Antibody Fv variants against ribonuclease H

The target is ribonuclease H from the Terrabacteria group: MPEKKKYYAVKNGRKTGIFSSWLECKEQIHSYSGALYKGFATMDEAQNYMGTKLTLVPPSKVTVNELKEKHHIYVDGSYRNNRYSWGFAVFFQGQLIHTANGLGTSISAAKLHNVAGEVEASIQAVLWAEKEKLESIVIYHDYIGISEWAERRWKTNNDVTKQYAAFMADYLGWVTFRKISGHTGIEGNELADKLAKAALESS

The starting Fv, with heavy (HC) and light (LC) chains each numbered sequentially: VH: EVQLVQSGAEVKKPGASVKVSCKASGYFFYINRMHWVRQAPGQGLEWIGGIVAMTDYTIYRRKFQGRVTMTADTSTSTVYMELSSLRSEDTAVYYCARSGNKSFGYWGQGTLVTVSS VL: DVQVTQSPSSLSASVGDRVTITCRSSQSVNKSNGRLSLSWYLHKPGKAPQLLIYEISNRLSGVPDRFSGSGSGTDFTLTISSLQPEDFATYYCMQRRSSTYTFGQGTKVEIK

In silico complex, binder last:
Amino acid sequence: MPEKKKYYAVKNGRKTGIFSSWLECKEQIHSYSGALYKGFATMDEAQNYMGTKLTLVPPSKVTVNELKEKHHIYVDGSYRNNRYSWGFAVFFQGQLIHTANGLGTSISAAKLHNVAGEVEASIQAVLWAEKEKLESIVIYHDYIGISEWAERRWKTNNDVTKQYAAFMADYLGWVTFRKISGHTGIEGNELADKLAKAALESS
Amino acid sequence: EVQLVQSGAEVKKPGASVKVSCKASGYFFYINRMHWVRQAPGQGLEWIGGIVAMTDYTIYRRKFQGRVTMTADTSTSTVYMELSSLRSEDTAVYYCARSGNKSFGYWGQGTLVTVSS
Amino acid sequence: DVQVTQSPSSLSASVGDRVTITCRSSQSVNKSNGRLSLSWYLHKPGKAPQLLIYEISNRLSGVPDRFSGSGSGTDFTLTISSLQPEDFATYYCMQRRSSTYTFGQGTKVEIK
Repeated sequence: MPEKKKYYAVKNGRKTGIFSSWLECKEQIHSYSGALYKGFATMDEAQNYMGTKLTLVPPSKVTVNELKEKHHIYVDGSYRNNRYSWGFAVFFQGQLIHTANGLGTSISAAKLHNVAGEVEASIQAVLWAEKEKLESIVIYHDYIGISEWAERRWKTNNDVTKQYAAFMADYLGWVTFRKISGHTGIEGNELADKLAKAALESS
Repeated sequence: EVQLVQSGAEVKKPGASVKVSCKASGYFFYINRMHWVRQAPGQGLEWIGGIVAMTDYTIYRRKFQGRVTMTADTSTSTVYMELSSLRSEDTAVYYCARSGNKSFGYWGQGTLVTVSS
Repeated sequence: DVQVTQSPSSLSASVGDRVTITCRSSQSVNKSNGRLSLSWYLHKPGKAPQLLIYEISNRLSGVPDRFSGSGSGTDFTLTISSLQPEDFATYYCMQRRSSTYTFGQGTKVEIK
């Protein structure tokens, strides 16, 4: 079984050290040229990575409040052989609390190819969060259209994107969006990608 | 294009139940909240409740809590509203509607339910 | 519970008239909340209701520009700048609060 990561070592970033939360680690590496970091299950492993016996960097008040108050949901999709899949992973207070994936079943949505899975993962995440009666969520997405269609900054030119935008409009304010780049080593994004790919492979 | 097609008119006696269906055509049927709204003769529009088909999550207006049940069948893209313990005051046209943009942009044609002895 | 009151209950008007219908909510409506909204509907006998205005002031595509919505807080207005023959109908406001909805009692606009 994969071990739960509790420590995030930043070798190169805005602030170096060992952090106890992903969000605090992200603040040090996001948009930082040449950032180097890795997550570990134990403090000893993190210290070995850093090459010295460091103690934890104390969490900032702002970052601690954000971790406590919001659920952070990473979404991704996959497309292969005219079929698409979706996956999402939910983090609360720095801990993975839920994952889900599935195959896409819509012929209309499959026409979006690379984007179809990410659209569906975003919808599925919102519906899951609503059923769980969460107060607010942040969706992390690679494709910029996820936020731009939802927030009406982009025109919707087909039935799928029109329905997506109309759906998300009911949740704006409660849902917020963060654009991320794929394949950057962010745990949530990698997990969502793996979940989406697993759904296609099991079919 | 979204279309909502409802079942036909019903005549019921007091104390019976009625189940009205609303069939949607559209690729994301199961994700949008489907709502039921009625209008009794000489009265205004009255929201009854709504359901999300994918999750079966329902919210009912308090007035109808205990008498209304909404269900969905994703395989046929159909939602149902069942109203039990019918009274003459329940005589109304019942509409299904789909939410979007915090409002109801798509409506079924309406189903007349008449409750009489 | 939220109460939504329309005014007037009915009015008589001629083609070309400016018509104003008001909607008052017992609880504040705030666009920036993201969970509150107010919308306006047209309803003719024998037809389904038709959405005109969503999120207080946004006219639905295909709705003539003589229809406009405005307001804030607890008070909202639908204005028809120049009444046309097809505009004789009953108008409803609807408040959304979180996941629940409340209609006003309606305003019947009749030909004079």

All structures and binding outcomes here are computed rather than measured.

1. LC Y54, a framework residue, has no steady contact with the target. Is the LC Y54D variant a stronger binder? Prediction: No, it is a weaker binder, and the starting design remains the incumbent, the best so far and the basis for the next swap. The variant cannot be placed reliably on the target, so contacts do not explain the loss.

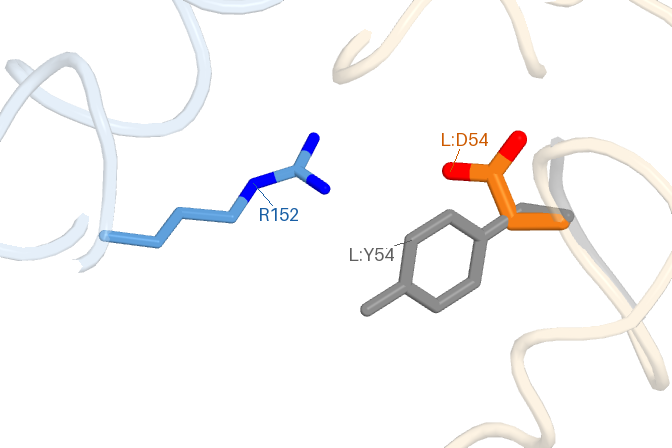
LC Y54D laid onto the earlier pose near target R152, with the old side chain gray, the new one orange and the target residue blue. Dashes in these pictures mark polar contacts in a single prediction; the text goes by what most predictions agree on, which may be fewer bonds.

2. HC V52 in CDR-H2 rests against target L127. Does HC V52W bring about stronger binding than the incumbent's? Prediction: No, binding weakens greatly, and valine stays. No dependable pose emerges, but tryptophan is probably too bulky for a spot where a small hydrophobic side chain meets a target helix.

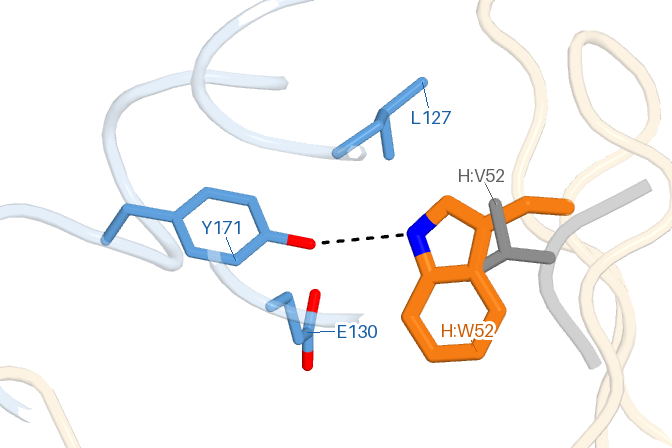
HC V52W with target L127, E130 and Y171.

3. HC Y30 in CDR-H1 hydrogen-bonds to target E120. Should we expect HC Y30H to boost binding? Prediction: No, expect a decline, so the incumbent stands. The new contacts are uncertain. Histidine is shorter and more polar than tyrosine, and may reach or cover this surface less well.

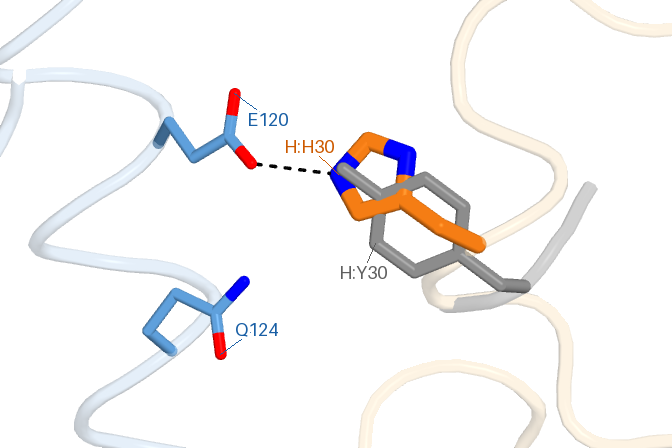
HC Y30H with target E120 and Q124.

4. HC G100 in CDR-H3 only grazes target A166 and D170. Is the HC G100A variant a stronger binder? Prediction: No, it binds more weakly, and glycine is kept. Without a trustworthy pose the reason is tentative: the added methyl may crowd the helix, or the loop may need glycine's backbone freedom.

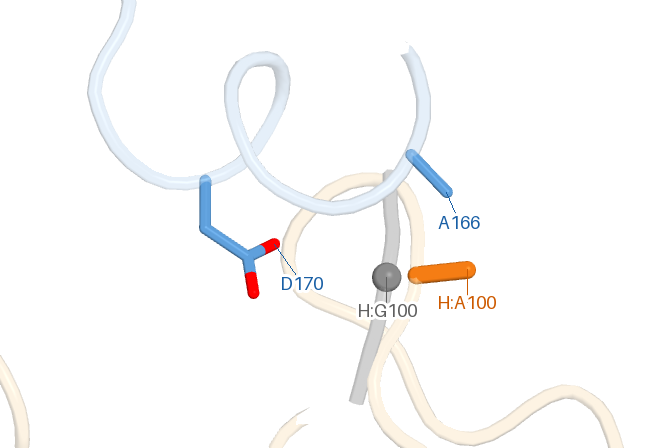
HC G100A beside target A166 and D170.

5. LC S98 in CDR-L3 makes no lasting target contact. Does LC S98N bring about stronger binding? Prediction: Yes, stronger binding results, and this design becomes the incumbent. The asparagine has no steady partner on the target either, so the contacts leave the gain unexplained.

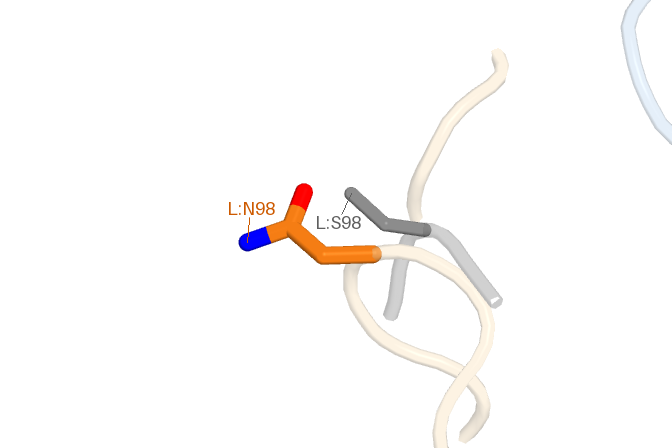
LC S98N, with the earlier binder laid onto the new pose.

6. HC T58 in CDR-H2 does not consistently touch the target. Should we expect HC T58K to boost binding? Prediction: No, expect a decline, and this design is set aside. Lysine also finds no regular partner. The binder shifts on the target, but no direct contact accounts for the result.

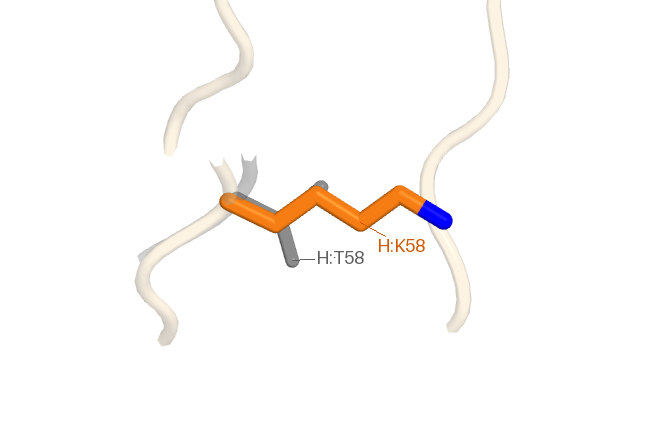
HC T58K, with the earlier binder superimposed on the new pose.

7. LC R96 in CDR-L3 lies against target D170 and hydrogen-bonds to its backbone. Is the LC R96K variant a stronger binder? Prediction: Yes, much stronger, and the swap joins LC S98N in the incumbent. The pose shifts, and lysine forms a salt bridge with target E130. Elsewhere, HC Y27 gains hydrogen bonds to target D159 and Q163, and HC Y30 bonds to target D159. Since the positive charge is conserved, the benefit probably comes from shape: the shorter side chain may allow a seating that also suits CDR-H1.

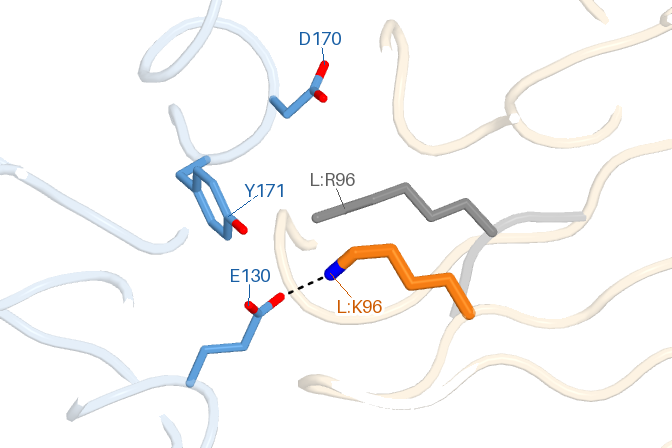
LC R96K with target E130, D170 and Y171.

8. LC S99 in CDR-L3 hydrogen-bonds to the backbone of target K131. Does LC S99T bring about stronger binding than the incumbent's? Prediction: No, binding weakens sharply, and serine stays. Threonine keeps a hydroxyl but holds no steady contact. HC Y27 and Y30 also lose their bonds to target D159, and HC I59 leaves target K131. The extra methyl may spoil a close approach to the backbone and unsettle the wider interface.

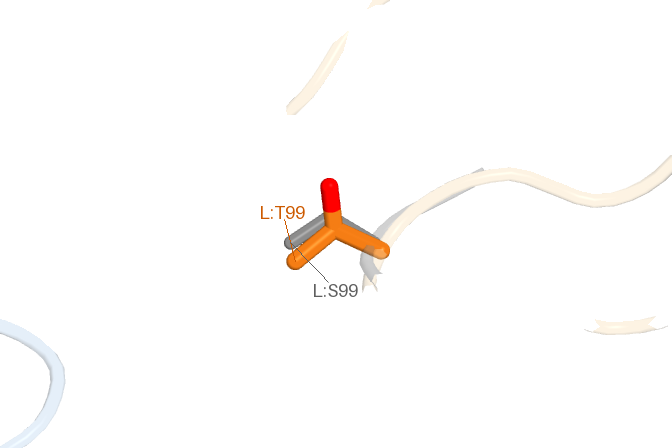
LC S99T, with the earlier binder laid onto the new pose.

9. HC Y27 in CDR-H1 leans on target D159 and Q163 and hydrogen-bonds to them. Should we expect HC Y27A to boost binding? Prediction: No, expect a steep decline, leaving the incumbent in place. Alanine scarcely reaches those residues. The bond from HC Y30 to target D159 goes too, as does the packing of HC T55 and I59 against target E120 and K131, respectively. In this pose, the tyrosine appears to brace contacts well beyond its own.

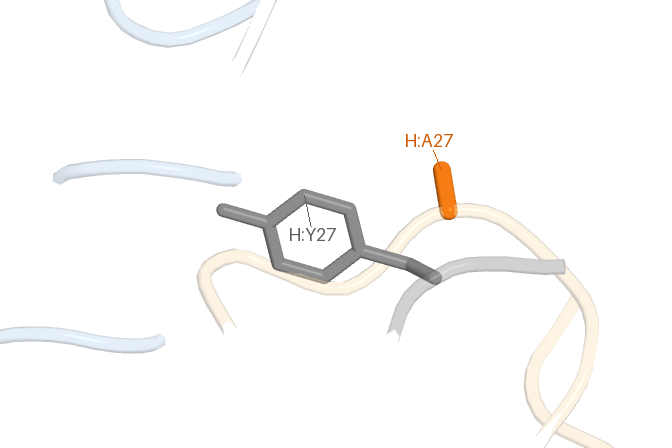
HC Y27A, with the earlier binder overlaid on the new pose.

10. HC K102 in CDR-H3 sits against target D170 and bonds to it through the backbone. Is the HC K102S variant a stronger binder? Prediction: No, it is far weaker, and lysine is retained. No reliable pose is found. Serine could in principle make the same backbone bond, which suggests that lysine's length or positive charge matters beside the aspartate.

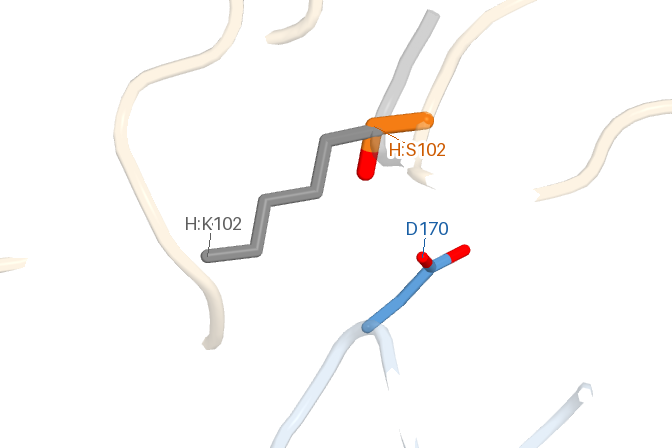
HC K102S beside target D170.

11. In CDR-H1, HC F28 makes a backbone hydrogen bond to target Q163, and HC N32 brushes target A166 and F167. In CDR-H2, HC M54 packs against target S106 and E120, and HC T58 grazes target K131. Does HC F28T+N32L+M54F+T58K bring about stronger binding? Prediction: Yes, stronger binding results, and all four swaps enter the incumbent. HC T28 keeps the backbone bond and adds a hydrogen bond to target D159. HC L32 settles onto target A166 and F167, HC F54 extends its position's packing to target A109 and I123, and HC K58 has no steady contact. HC I31 gains target V160 and HC T55 gains contacts with target I123 and Q124, while HC Y27 loses its hydrogen bonds. Better hydrophobic coverage is a plausible cause, but no single swap can take the credit, and HC T58K was unfavorable alone in design 6.

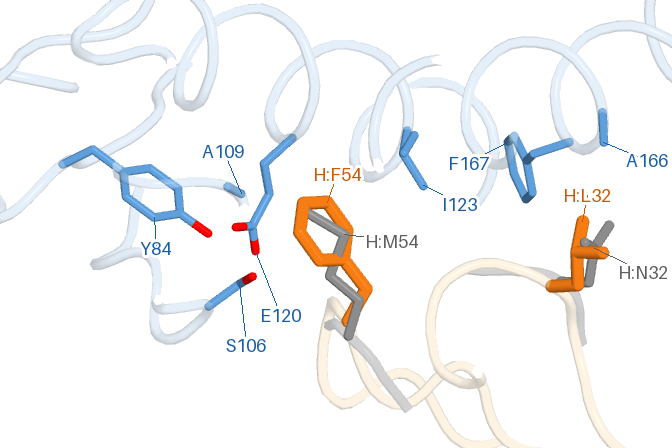
HC N32L+M54F with target S106, A109, E120, I123, A166 and F167.

12. LC R35 in CDR-L1 forms a salt bridge with target E135, bonds to the backbone of target L134 and lies against target E135 and W174. Should we expect LC R35Y to boost binding? Prediction: No, expect little change, so arginine stays. Tyrosine packs against target Y171 and W174, while LC N98 loses its contact with target E130. Aromatic packing may roughly repay the lost polar interactions.

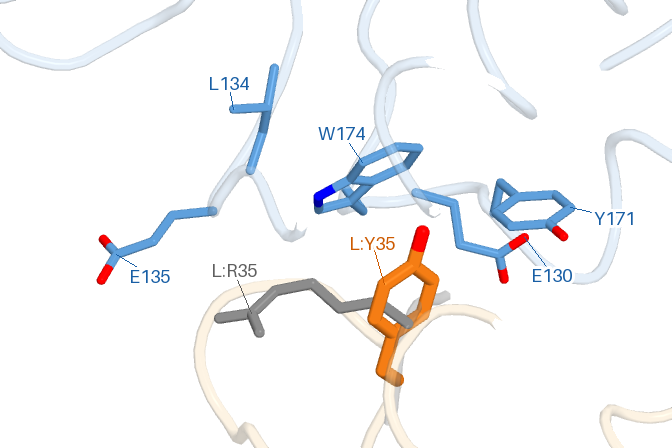
LC R35Y with target E130, L134, E135, Y171 and W174.

13. HC Y30 now hydrogen-bonds to S106 in a target loop. Is the HC Y30F variant a stronger binder? Prediction: No, it binds about as well, and the incumbent is unchanged. Phenylalanine rests on target V160 and makes a backbone bond to target Q163. The hydroxyl thus seems dispensable. Together with histidine's poorer result in the earlier pose, this suggests that a large, mostly nonpolar ring is what suits the position.

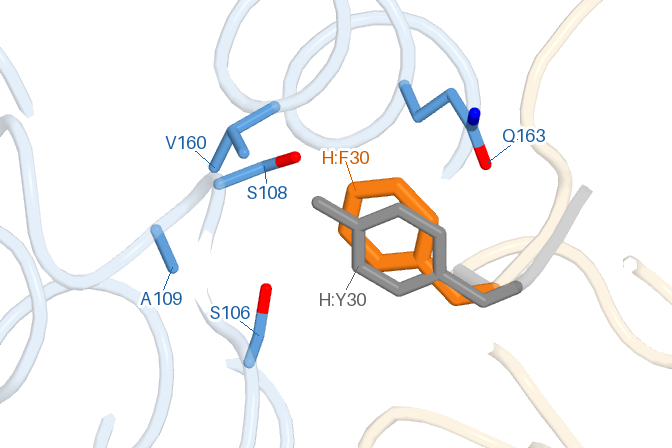
HC Y30F with target S106, S108, A109, V160 and Q163.

14. HC F54 covers target S106, A109, E120 and I123. Does HC F54N bring about stronger binding than the incumbent's? Prediction: No, binding weakens, and phenylalanine stays. Asparagine hydrogen-bonds to target T105 and still touches target S106, but gives up the helical part of the patch. HC Y30 gains packing, while HC I31 loses target V160 and HC L32 loses target A166 and F167. A small polar group apparently cannot replace the ring's broad hydrophobic contact.

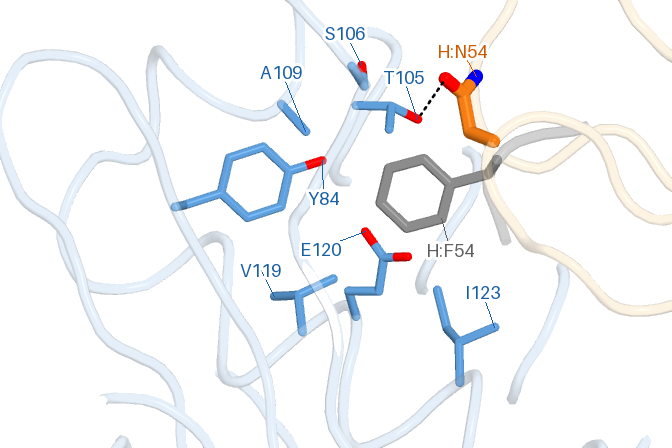
HC F54N with target T105, S106, A109, E120 and I123.

15. HC R33 in CDR-H1 makes a salt bridge with target E130 and a hydrogen bond to target Y171. Should we expect HC R33L to boost binding? Prediction: No, expect a decline, and the swap is dropped. Leucine finds no stable contact, and HC I31, L32 and T55 each lose some packing. This site probably needs arginine's reach, charge and hydrogen-bond donors, which a hydrophobic side chain like leucine cannot supply.

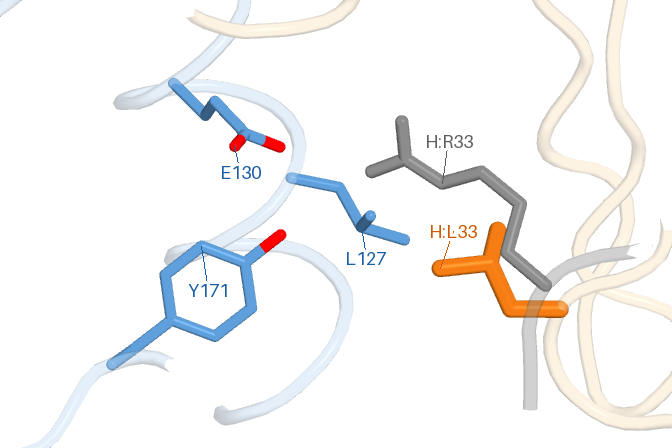
HC R33L with target L127, E130 and Y171.

16. HC T28 bonds to target D159 and Q163, and HC Y57 in CDR-H2 rests on target L127. LC G34 in CDR-L1 skims target E130, D170, Y171 and W174, while LC N98 now lies against target E130 and K133. Is the variant with HC T28V+Y57W and LC G34I+N98P a stronger binder? Prediction: No, it binds about as well, and none of these swaps is kept. HC V28 loses steady contact, whereas HC W57 spans target L127 and K131. LC I34 only brushes target W174, LC P98 keeps target E130, and LC S99 gains a backbone bond to that glutamate. Gains and losses may cancel, or each swap may matter little.

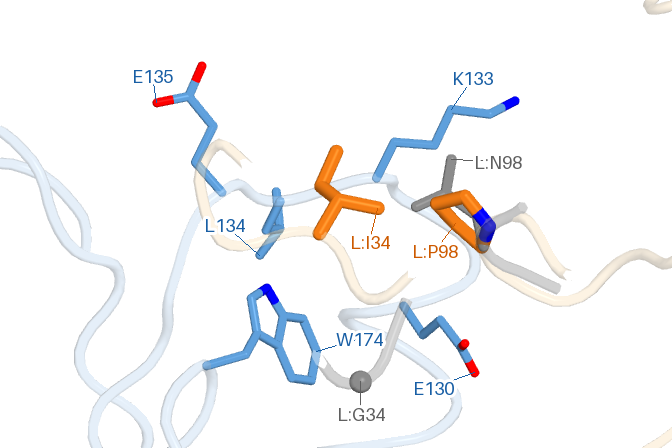
LC G34I+N98P with target E130, K133, L134, E135 and W174, the earlier binder laid onto the new pose.

17. HC Y30 bonds to target S106, HC V52 touches target L127, HC F54 covers the patch around target A109 and I123, and LC R35 engages target L134, E135 and W174. Does HC Y30E+V52Q+F54T with LC R35K bring about stronger binding? Prediction: No, binding weakens greatly, and the incumbent stands. The variant has no dependable pose. Replacing aromatic and hydrophobic HC side chains with polar ones plausibly strips away packing, but the loss cannot be assigned to any one swap.

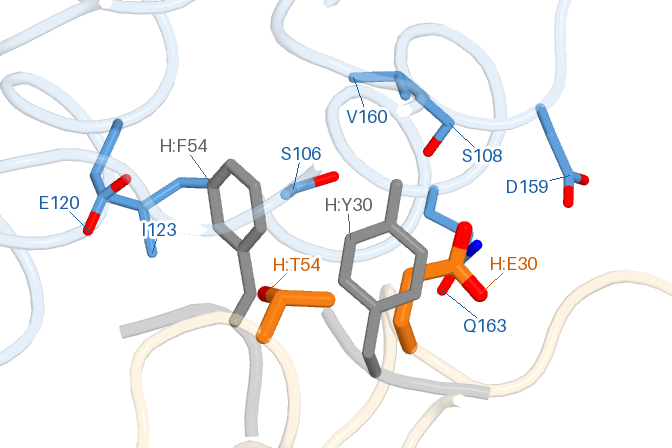
HC Y30E+F54T laid onto the earlier pose, with target S106, E120, I123, D159, V160 and Q163.

The best overall is design 11, which carries HC F28T+N32L+M54F+T58K and LC R96K+S98N. It is predicted to bind far better than the start, and its interface is modelled with confidence.

Its sequence: VH: EVQLVQSGAEVKKPGASVKVSCKASGYTFYILRMHWVRQAPGQGLEWIGGIVAFTDYKIYRRKFQGRVTMTADTSTSTVYMELSSLRSEDTAVYYCARSGNKSFGYWGQGTLVTVSS VL: DVQVTQSPSSLSASVGDRVTITCRSSQSVNKSNGRLSLSWYLHKPGKAPQLLIYEISNRLSGVPDRFSGSGSGTDFTLTISSLQPEDFATYYCMQKRNSTYTFGQGTKVEIK

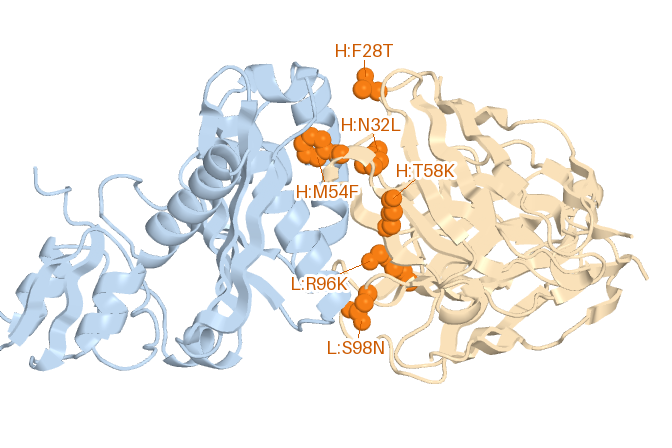
The final complex, with the target pale blue, the binder pale orange and side chains that differ from the start as orange spheres.

The predictions favor a binder that covers the target's helices with well-fitted nonpolar side chains. That means an aromatic ring at HC 54 against target A109 and I123, aliphatic residues at HC 31 and 32 around target F167, and a compact valine at HC 52 on target L127, with HC T55 and Y57 alongside. Either tyrosine or phenylalanine serves at HC 30.

Around this packing, they favor positive side chains facing the target's acids: HC R33 and LC K96 at target E130, and HC K102 at target D170. Small residues suit HC 100, as glycine, and LC 99, where serine bonds to the backbone of target K131. LC 35 accepts arginine or tyrosine, and asparagine is preferred to serine at LC 98 for reasons the contacts do not show. HC Y27 is worth retaining, although its importance was tested only before its hydrogen bonds were lost and HC T28 engaged target D159.

The predictions argue against added bulk at HC 52, HC 100 and LC 99, against small polar residues at HC 54, and against removing the positive side chains at HC 33 and 102. They also disfavor aspartate at LC 54, even though the tyrosine it replaces has no steady contact with the target.